Engineer: The target is ribosomal RNA small subunit methyltransferase E: MQFVYHSHAGEETLHVDVKAYEHLFKVRRIGIGMTLFWRNAVDDILYEYVIESIGKKEALLRLTHPTYAPVFSARSLHVGWSIVDPKIVEKTLPMLNELGVEKMTFFYAEFSQKQFKLDRERMERIVINSSQQCGRSRLMRFEMLPNLKAFLSAYPEATIIDFSERKLTAHDDVRTLVVGPEGGFSDKERAMFDAHRILGLSCSSILRSETAVTAAVSKILA

The starting design is a 63-residue minibinder: MSMNFSFRVLPPNEKGEKLMELTITVDGKETTVTLLYSEYKKAKEIAIELARAVYELQREAAR

The two are predicted to dock like this:
């Protein structure tokens, strides 16, 4: 179910800044006595509020019906994704959010372009907006690590998505996976992998990095 | 086994106290308990933890 995000959803009275939520009051024409569903995206509660008043600066909403309505994947999946073009990352995040990825860790692989800089605040806004549309009840978490070595030190049980005779299946107990940049992992980086943790994808064609991450995630979560 | 819960804000009682109705649903069967609004926040916290625990047990059984 679609919802409106507010970090204070769950309070008896919700104070909503009219300018920040102008879309609700002008485009959707939500008025006094109408109800909306809200989440804080932490506690899995879907909060029904009725609009009590709409002032110049703030609207007041009254809590009517909190419902426990968790919307998240049955499986927990953490994704390590080598930094690629930030525009591509930002375009891909809504798809990964819908699929239910719990946590994204970004790092620079050897073939990542060093000038690429991810904007954490923008990524957080993207997943909030995506969650409001798809109904996901818990926000995706973000982490930054410097390189693959740091990632594998932190997550030694990670499954590496790369060329392999062994193919990823839905039955694999994968909790953390890692995907390389456009140019893949270097020979030096591949030497860090435990060979039996490398799983391939069953595609006949060469996949872009964002396609590979989405396909791998879909195999585990969908 | 599925477990869910919800609350509904009720009109005040004869003493003017604010009330909340807690509904618990297990496998499509419902039961309700009336709470004082002052009890709602703690009851919600406990209910969330219980529902999450039931979910984890179901997930482990499905593996």
């Amino acid at each position: 179910m679609q919802f409106v995000y507010h970090s204070h959803a769950g309070e008896e009275t919700l104070h909503v800044d009219v300018k920040a939520y102008e879309h609700l009051f002008k485009v959707r024409r939500i008025g006094i006595g109408m109800t909306l569903f809200w989440r804080n995206a932490v506690d899995d509660i879907l909060y029904e509020y009725v609009i009590e008043s709409i002032g110049k600066k703030e609207a007041l909403l009254r809590l009517t019906h909190p419902t426990y309505a968790p919307v998240f994947s049955a499986r927990s999946l953490h994704v390590g994704w080598s930094i690629v073009d930030p525009k591509i990352v930002e375009k891909t995040l809504p798809m990964l959010n819908e699929l239910g990825v719990e946590k994204m860790t970004f790092f620079y692989a050897e073939f990542s372009q060093k000038q690429f800089k991810l904007d954490r605040e923008r990524m957080e806004r993207i997943v909030i907006n995506s969650s409001q549309q798809c109904g996901r009840s818990r926000l995706m978490r973000f982490e930054m690590l410097p390189n693959l070595k740091a990632f594998l030190s932190a997550y030694p049980e990670a499954t590496i998505i790369d060329f392999s005779e062994r193919k990823l299946t839905a039955h694999d107990d994968v909790r953390t996976l890692v995907v390389g940049p456009e140019g893949g992992f270097s020979d030096k980086e591949r030497a860090m992998f435990d060979a039996h943790r490398i799983l391939g994808l069953s595609c006949s064609s060469i996949l872009r990095s964002e396609t590979a991450v989405t396909a791998a995630v879909s195999k585990i979560l969908a | 086994m599925s477990m869910n819960f919800s609350f509904r804000v009720l009109p005040p009682n004869e003493k003017g106290e604010k009330l909340m109705e807690l509904t618990i649903t297990v496998d499509g069967k419902e039961t309700t308990v009336t709470l004082l609004y002052s009890e709602y926040k703690k009851a919600k916290e406990i209910a969330i933890e219980l529902a999450r625990a039931v979910y984890e047990l179901q997930r482990e059984a499905a593996r």

Where does it sit?

Analyst: Every structure and outcome here is a computed prediction, untested by experiment. The binder's first strand pairs with a target strand, with backbone hydrogen bonds from binder Phe5, Phe7 and Val9 to target Tyr68, Pro66 and Thr64. The binder's helix also lies against the target, meeting Glu12, Ile45, Tyr47, Phe72 and the loop around Asp44.

Engineer: With that design as the reference, what does F7L do?

Analyst: The modelled interface deteriorates sharply. Binder Phe7 rests against target Pro66 and hydrogen-bonds through its backbone to Pro66 and His65. With leucine, the binder cannot be placed reliably, which suggests that hydrophobicity alone does not replace the flat ring.

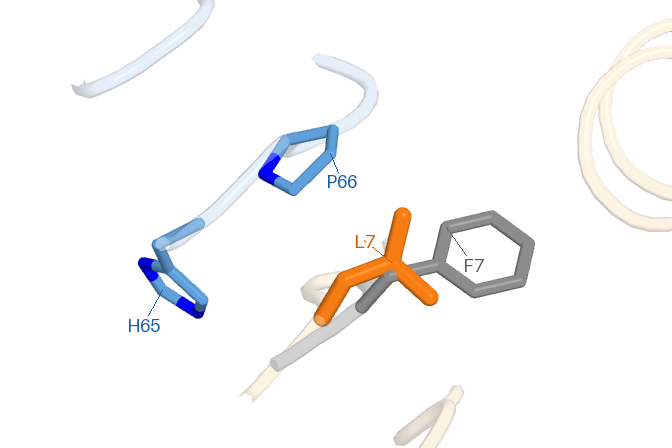
F7L laid onto the reference pose near target His65 and Pro66, with the old side chain gray, the new one orange and target residues blue. Only one of the repeated predictions is pictured each time, with dashes for its possible hydrogen bonds; the text counts only contacts that most of the models share.

Engineer: What about K44W, in the helix?

Analyst: It brings a large deterioration. Binder Lys44 hydrogen-bonds to target Tyr47, whereas tryptophan lies against target Ile45, Pro66, Tyr68 and Thr67. The pose shifts and adds contacts with target Ala69, Pro70 and Phe72, but binder Phe5 leaves Ile45, and Phe7 loses its packing and backbone bond with Pro66. The bulky ring probably disrupts the strand pairing.

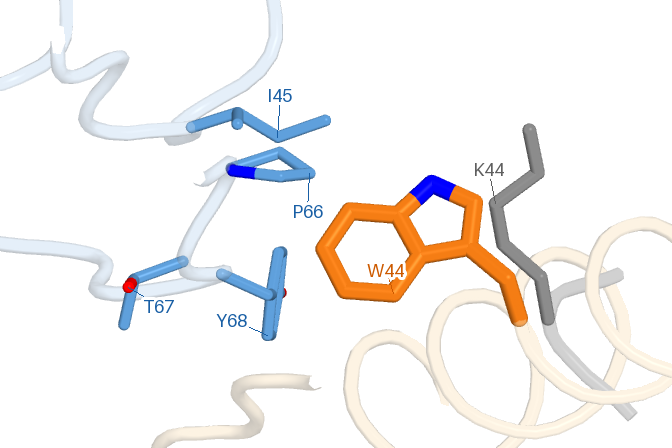
K44W with the old binder laid onto the new pose, beside target Ile45, Pro66, Thr67 and Tyr68.

Engineer: And F5M?

Analyst: The modelled interface deteriorates severely. Binder Phe5 touches both Ile45 and Tyr68 of the target, and the methionine variant has no dependable pose. A flexible chain may fill that space less well than a rigid ring.

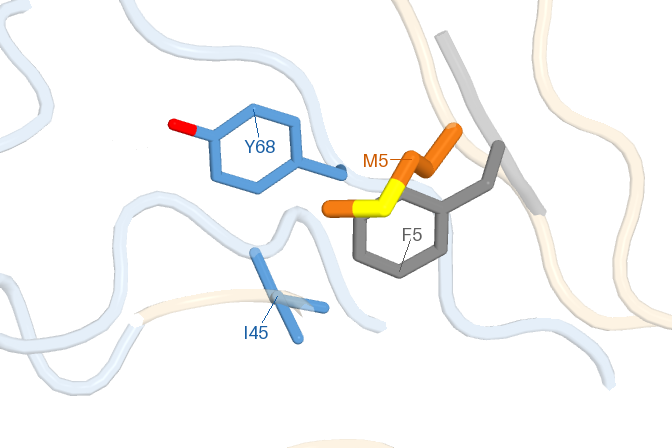
F5M beside target Ile45 and Tyr68.

Engineer: How does R8P fare, further along that strand?

Analyst: The interface deteriorates in the model. Proline touches target His65 as arginine does, but the hydrogen bond to His65 passes from the backbone of binder Phe7 to Ser6. Proline's constrained backbone plausibly distorts the strand.

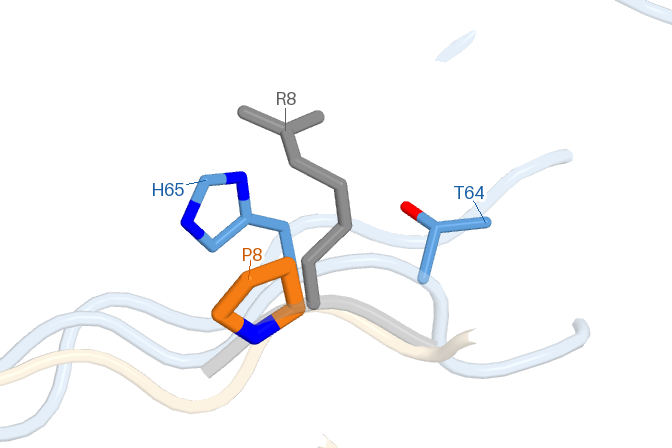
R8P beside target Thr64 and His65.

Engineer: And R8H at the same position?

Analyst: This also deteriorates the modelled interface. Arginine's packing against target His65 gives way to a hydrogen bond, which is apparently a poor exchange.

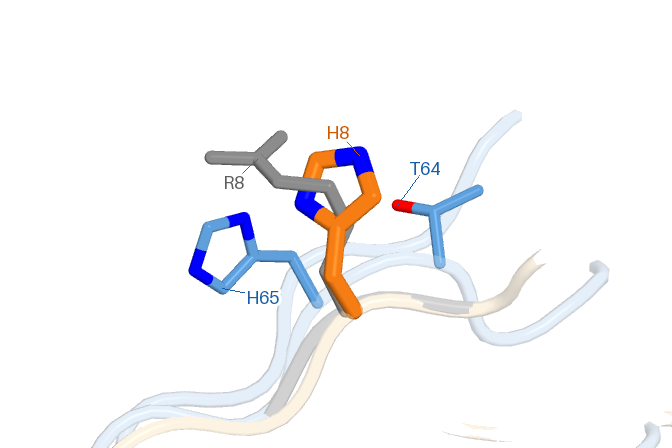
R8H near target Thr64 and His65.

Engineer: What happens with R52K?

Analyst: The modelled interface deteriorates. From the helix, binder Arg52 forms a salt bridge with target Asp44 and a hydrogen bond to the Val42 backbone, despite the target's like-charged Arg138 nearby. Lysine keeps the charge but makes no lasting contact, so arginine's reach and branched hydrogen-bonding group seem to matter.

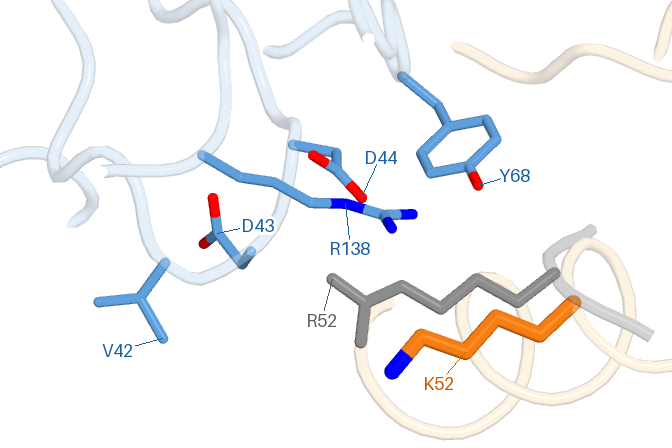
R52K with target Val42, Asp43, Asp44, Tyr68 and Arg138.

Engineer: Back on the strand, what does F7Y give?

Analyst: A steep deterioration of the modelled interface. Tyrosine retains the ring that meets target Pro66 in the reference, yet no reliable pose emerges. There may be no room or partner for its hydroxyl.

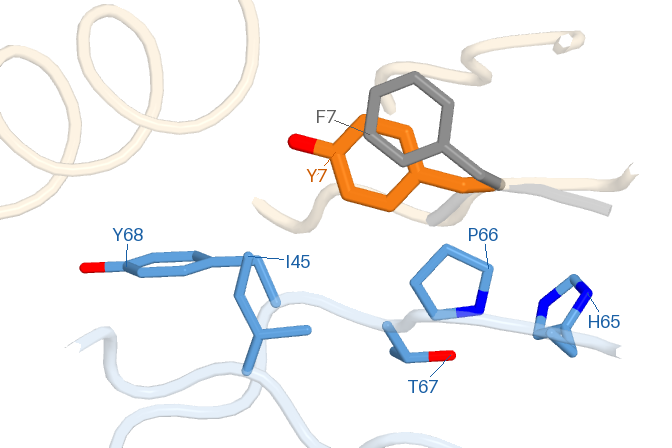
F7Y with target Ile45 and His65 through Tyr68.

Engineer: How about K44Y?

Analyst: The modelled interface deteriorates greatly, leaving the binder's placement uncertain. Tyrosine can form hydrogen bonds, but its rigid ring probably cannot reproduce lysine's approach to target Tyr47.

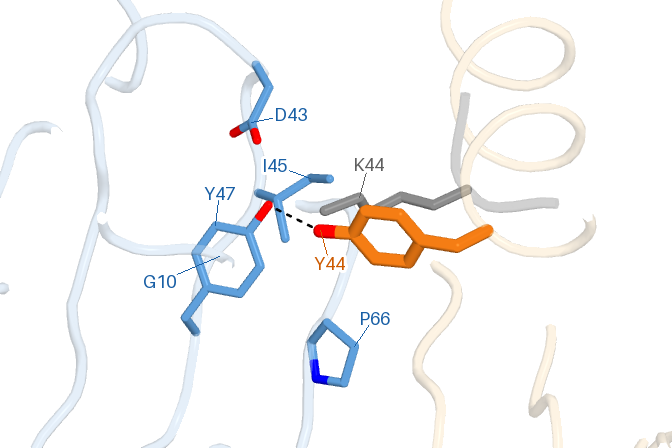
K44Y among target Gly10, Asp43, Ile45, Tyr47 and Pro66.

Engineer: And R52I?

Analyst: The deterioration is large, and the model finds no convincing pose. Isoleucine's side chain can make neither of arginine's bonds to target Val42 and Asp44. Losing the charge as well may explain why it fares worse than lysine.

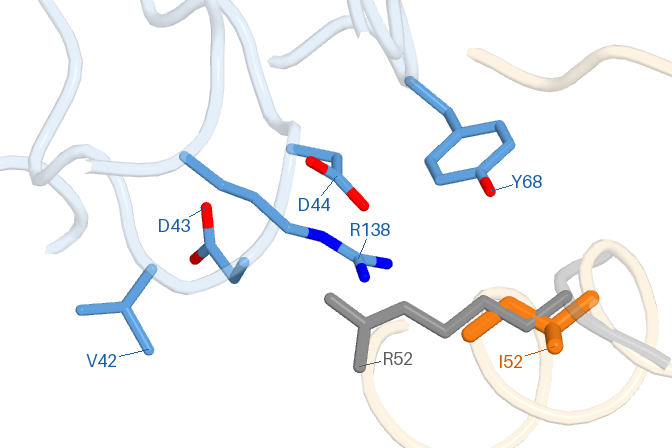
R52I with target Val42, Asp43, Asp44, Tyr68 and Arg138.

Engineer: What does N4Y do, near the start of the strand?

Analyst: It makes the modelled interface deteriorate sharply. Binder Asn4 hydrogen-bonds to the backbone of target Tyr68, while the variant cannot be positioned with confidence. A short amide likely fits that backbone better than a long aromatic group.

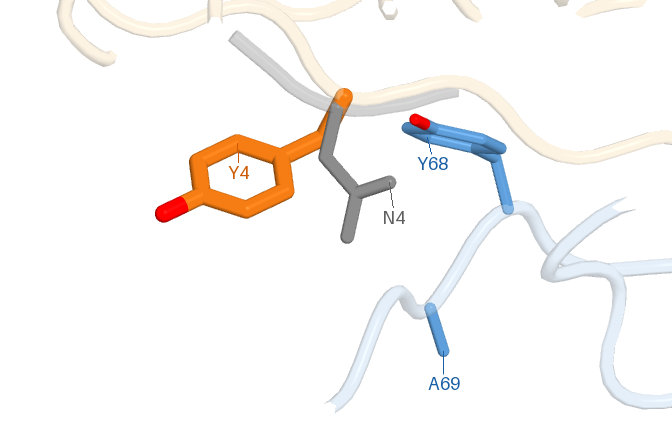
N4Y beside target Tyr68 and Ala69.

Engineer: What about F7Q?

Analyst: Again the modelled interface deteriorates severely, with no trustworthy pose. Polar glutamine is presumably a poor cover for target Pro66. Taken with leucine and tyrosine, this suggests a need for both phenylalanine's shape and its nonpolar character.

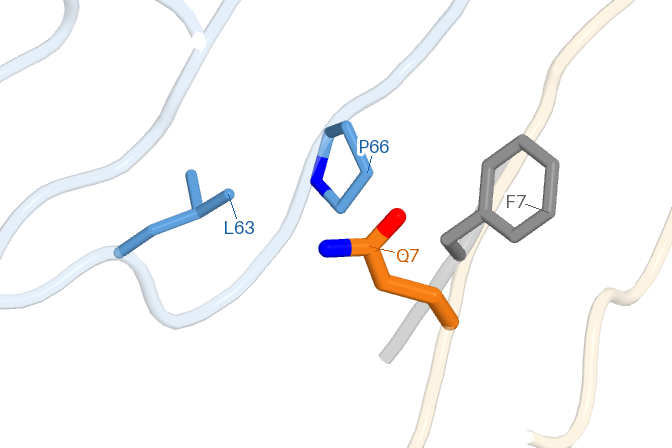
F7Q near target Leu63 and Pro66.

Engineer: And its neighbour, S6F?

Analyst: The modelled interface is essentially unchanged. Binder Ser6 touches target Thr67, and phenylalanine reaches His65 too. Binder Asn4 gains packing against target Tyr68, but Arg8 loses its contact with His65. These changes may cancel out, and the starting design remains the reference.

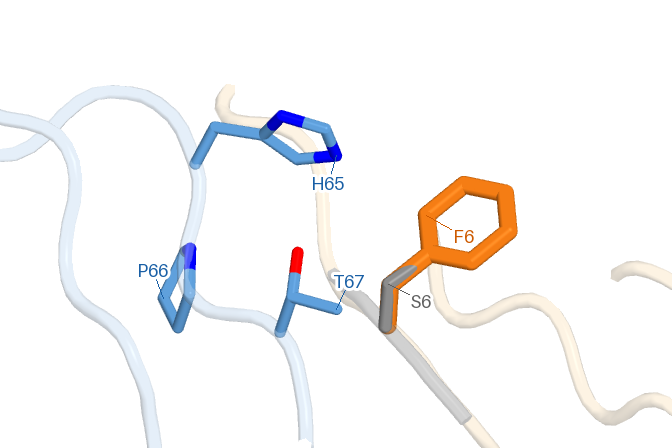
S6F beside target His65, Pro66 and Thr67.

Engineer: How does K44M turn out?

Analyst: The interface deteriorates heavily in the model, and no dependable pose remains. Methionine resembles lysine in shape but lacks the amine that bonds to target Tyr47. Bulk alone therefore seems unlikely to explain the losses at this position.

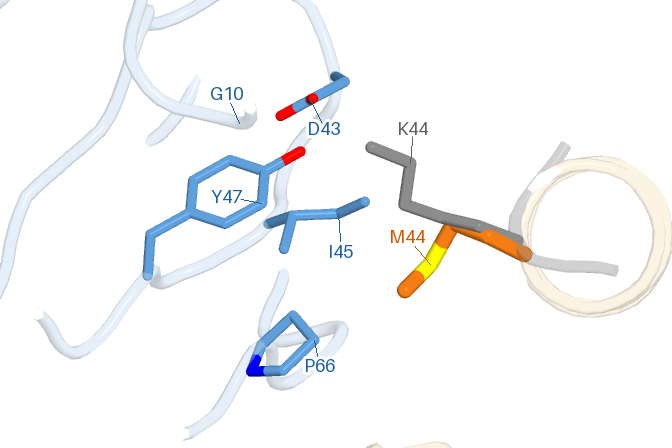
K44M among target Gly10, Asp43, Ile45, Tyr47 and Pro66.

Engineer: What follows from F5D?

Analyst: A large deterioration, with no reliable placement of the binder. Aspartate puts a short, charged group where phenylalanine covers target Ile45 and Tyr68. As with methionine, the missing ring is a likely cause, and burying a charge would add to the cost.

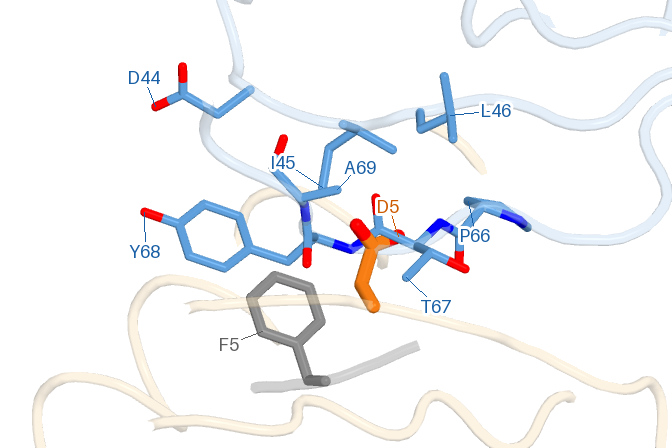
F5D laid onto the reference pose, with target residues including Asp44, Ile45, Pro66 and Tyr68.

Engineer: And R8L?

Analyst: The modelled interface improves, and this variant becomes the reference. Leucine lies against target His65, as arginine does. Elsewhere, binder Asn4 gains packing against target Tyr68, and binder Tyr40 gains a hydrogen bond to the backbone of target Gly10. Leucine may work because it keeps the packing that histidine loses without constraining the strand as proline does. The local contact does not explain its advantage over arginine.

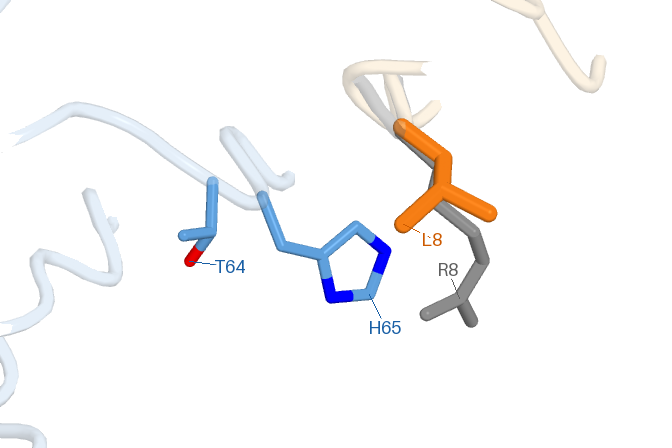
R8L beside target Thr64 and His65.

Engineer: What does Y37M do on top of R8L?

Analyst: It improves the modelled interface further and is kept. Both tyrosine and methionine at this helix position rest against target Glu12. Binder Met20 now reaches target Pro66 and binder Lys44 meets Ile45, while binder Ile48 loses a contact with Tyr68. A slimmer, more flexible side chain may let the helix settle differently, though the Glu12 contact itself offers no explanation.

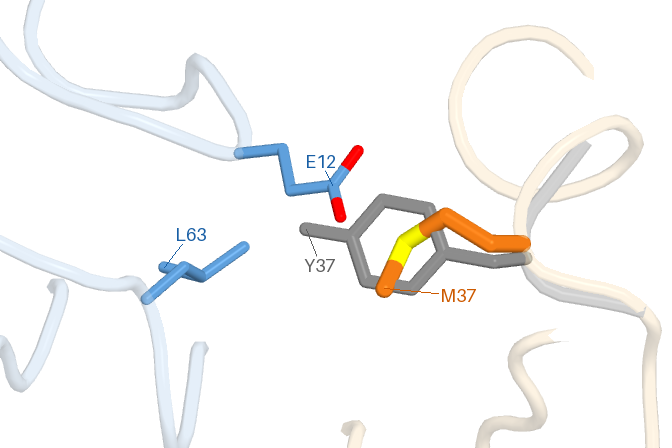
Y37M near target Glu12 and Leu63.

Engineer: Which design is best overall?

Analyst: The one carrying R8L and Y37M, whose interface is confidently predicted and greatly improved over the start: MSMNFSFLVLPPNEKGEKLMELTITVDGKETTVTLLMSEYKKAKEIAIELARAVYELQREAAR

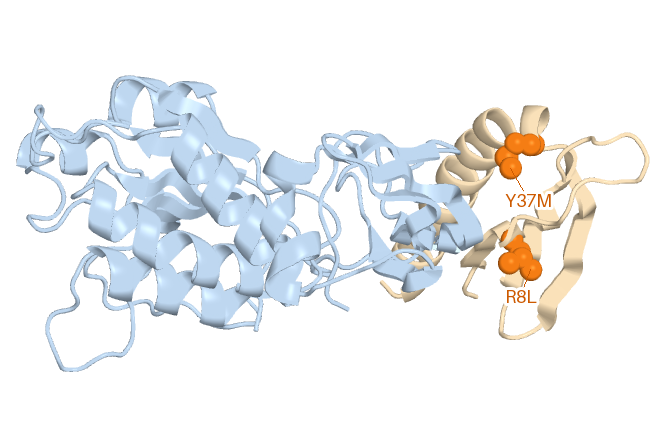
The final complex, with the target pale blue, the binder pale orange and the side chains changed by R8L and Y37M as orange spheres.

Engineer: So what does this target want from a binder?

Analyst: The predictions favor a strand paired with target Thr64 through Tyr68. On it, binder Phe5 covers target Ile45 and Tyr68, Phe7 covers Pro66, and the small polar Asn4 bonds to the Tyr68 backbone. From the binder's helix, they favor Lys44 for target Tyr47, and Arg52 for target Asp44 and the Val42 backbone. Even conservative replacements among these residues look best avoided, as do proline and histidine at binder position 8.

The predicted gains come from flexible, nonpolar side chains outside that set: leucine at binder position 8, although it keeps no steady target contact in the final design, and methionine at position 37, against target Glu12.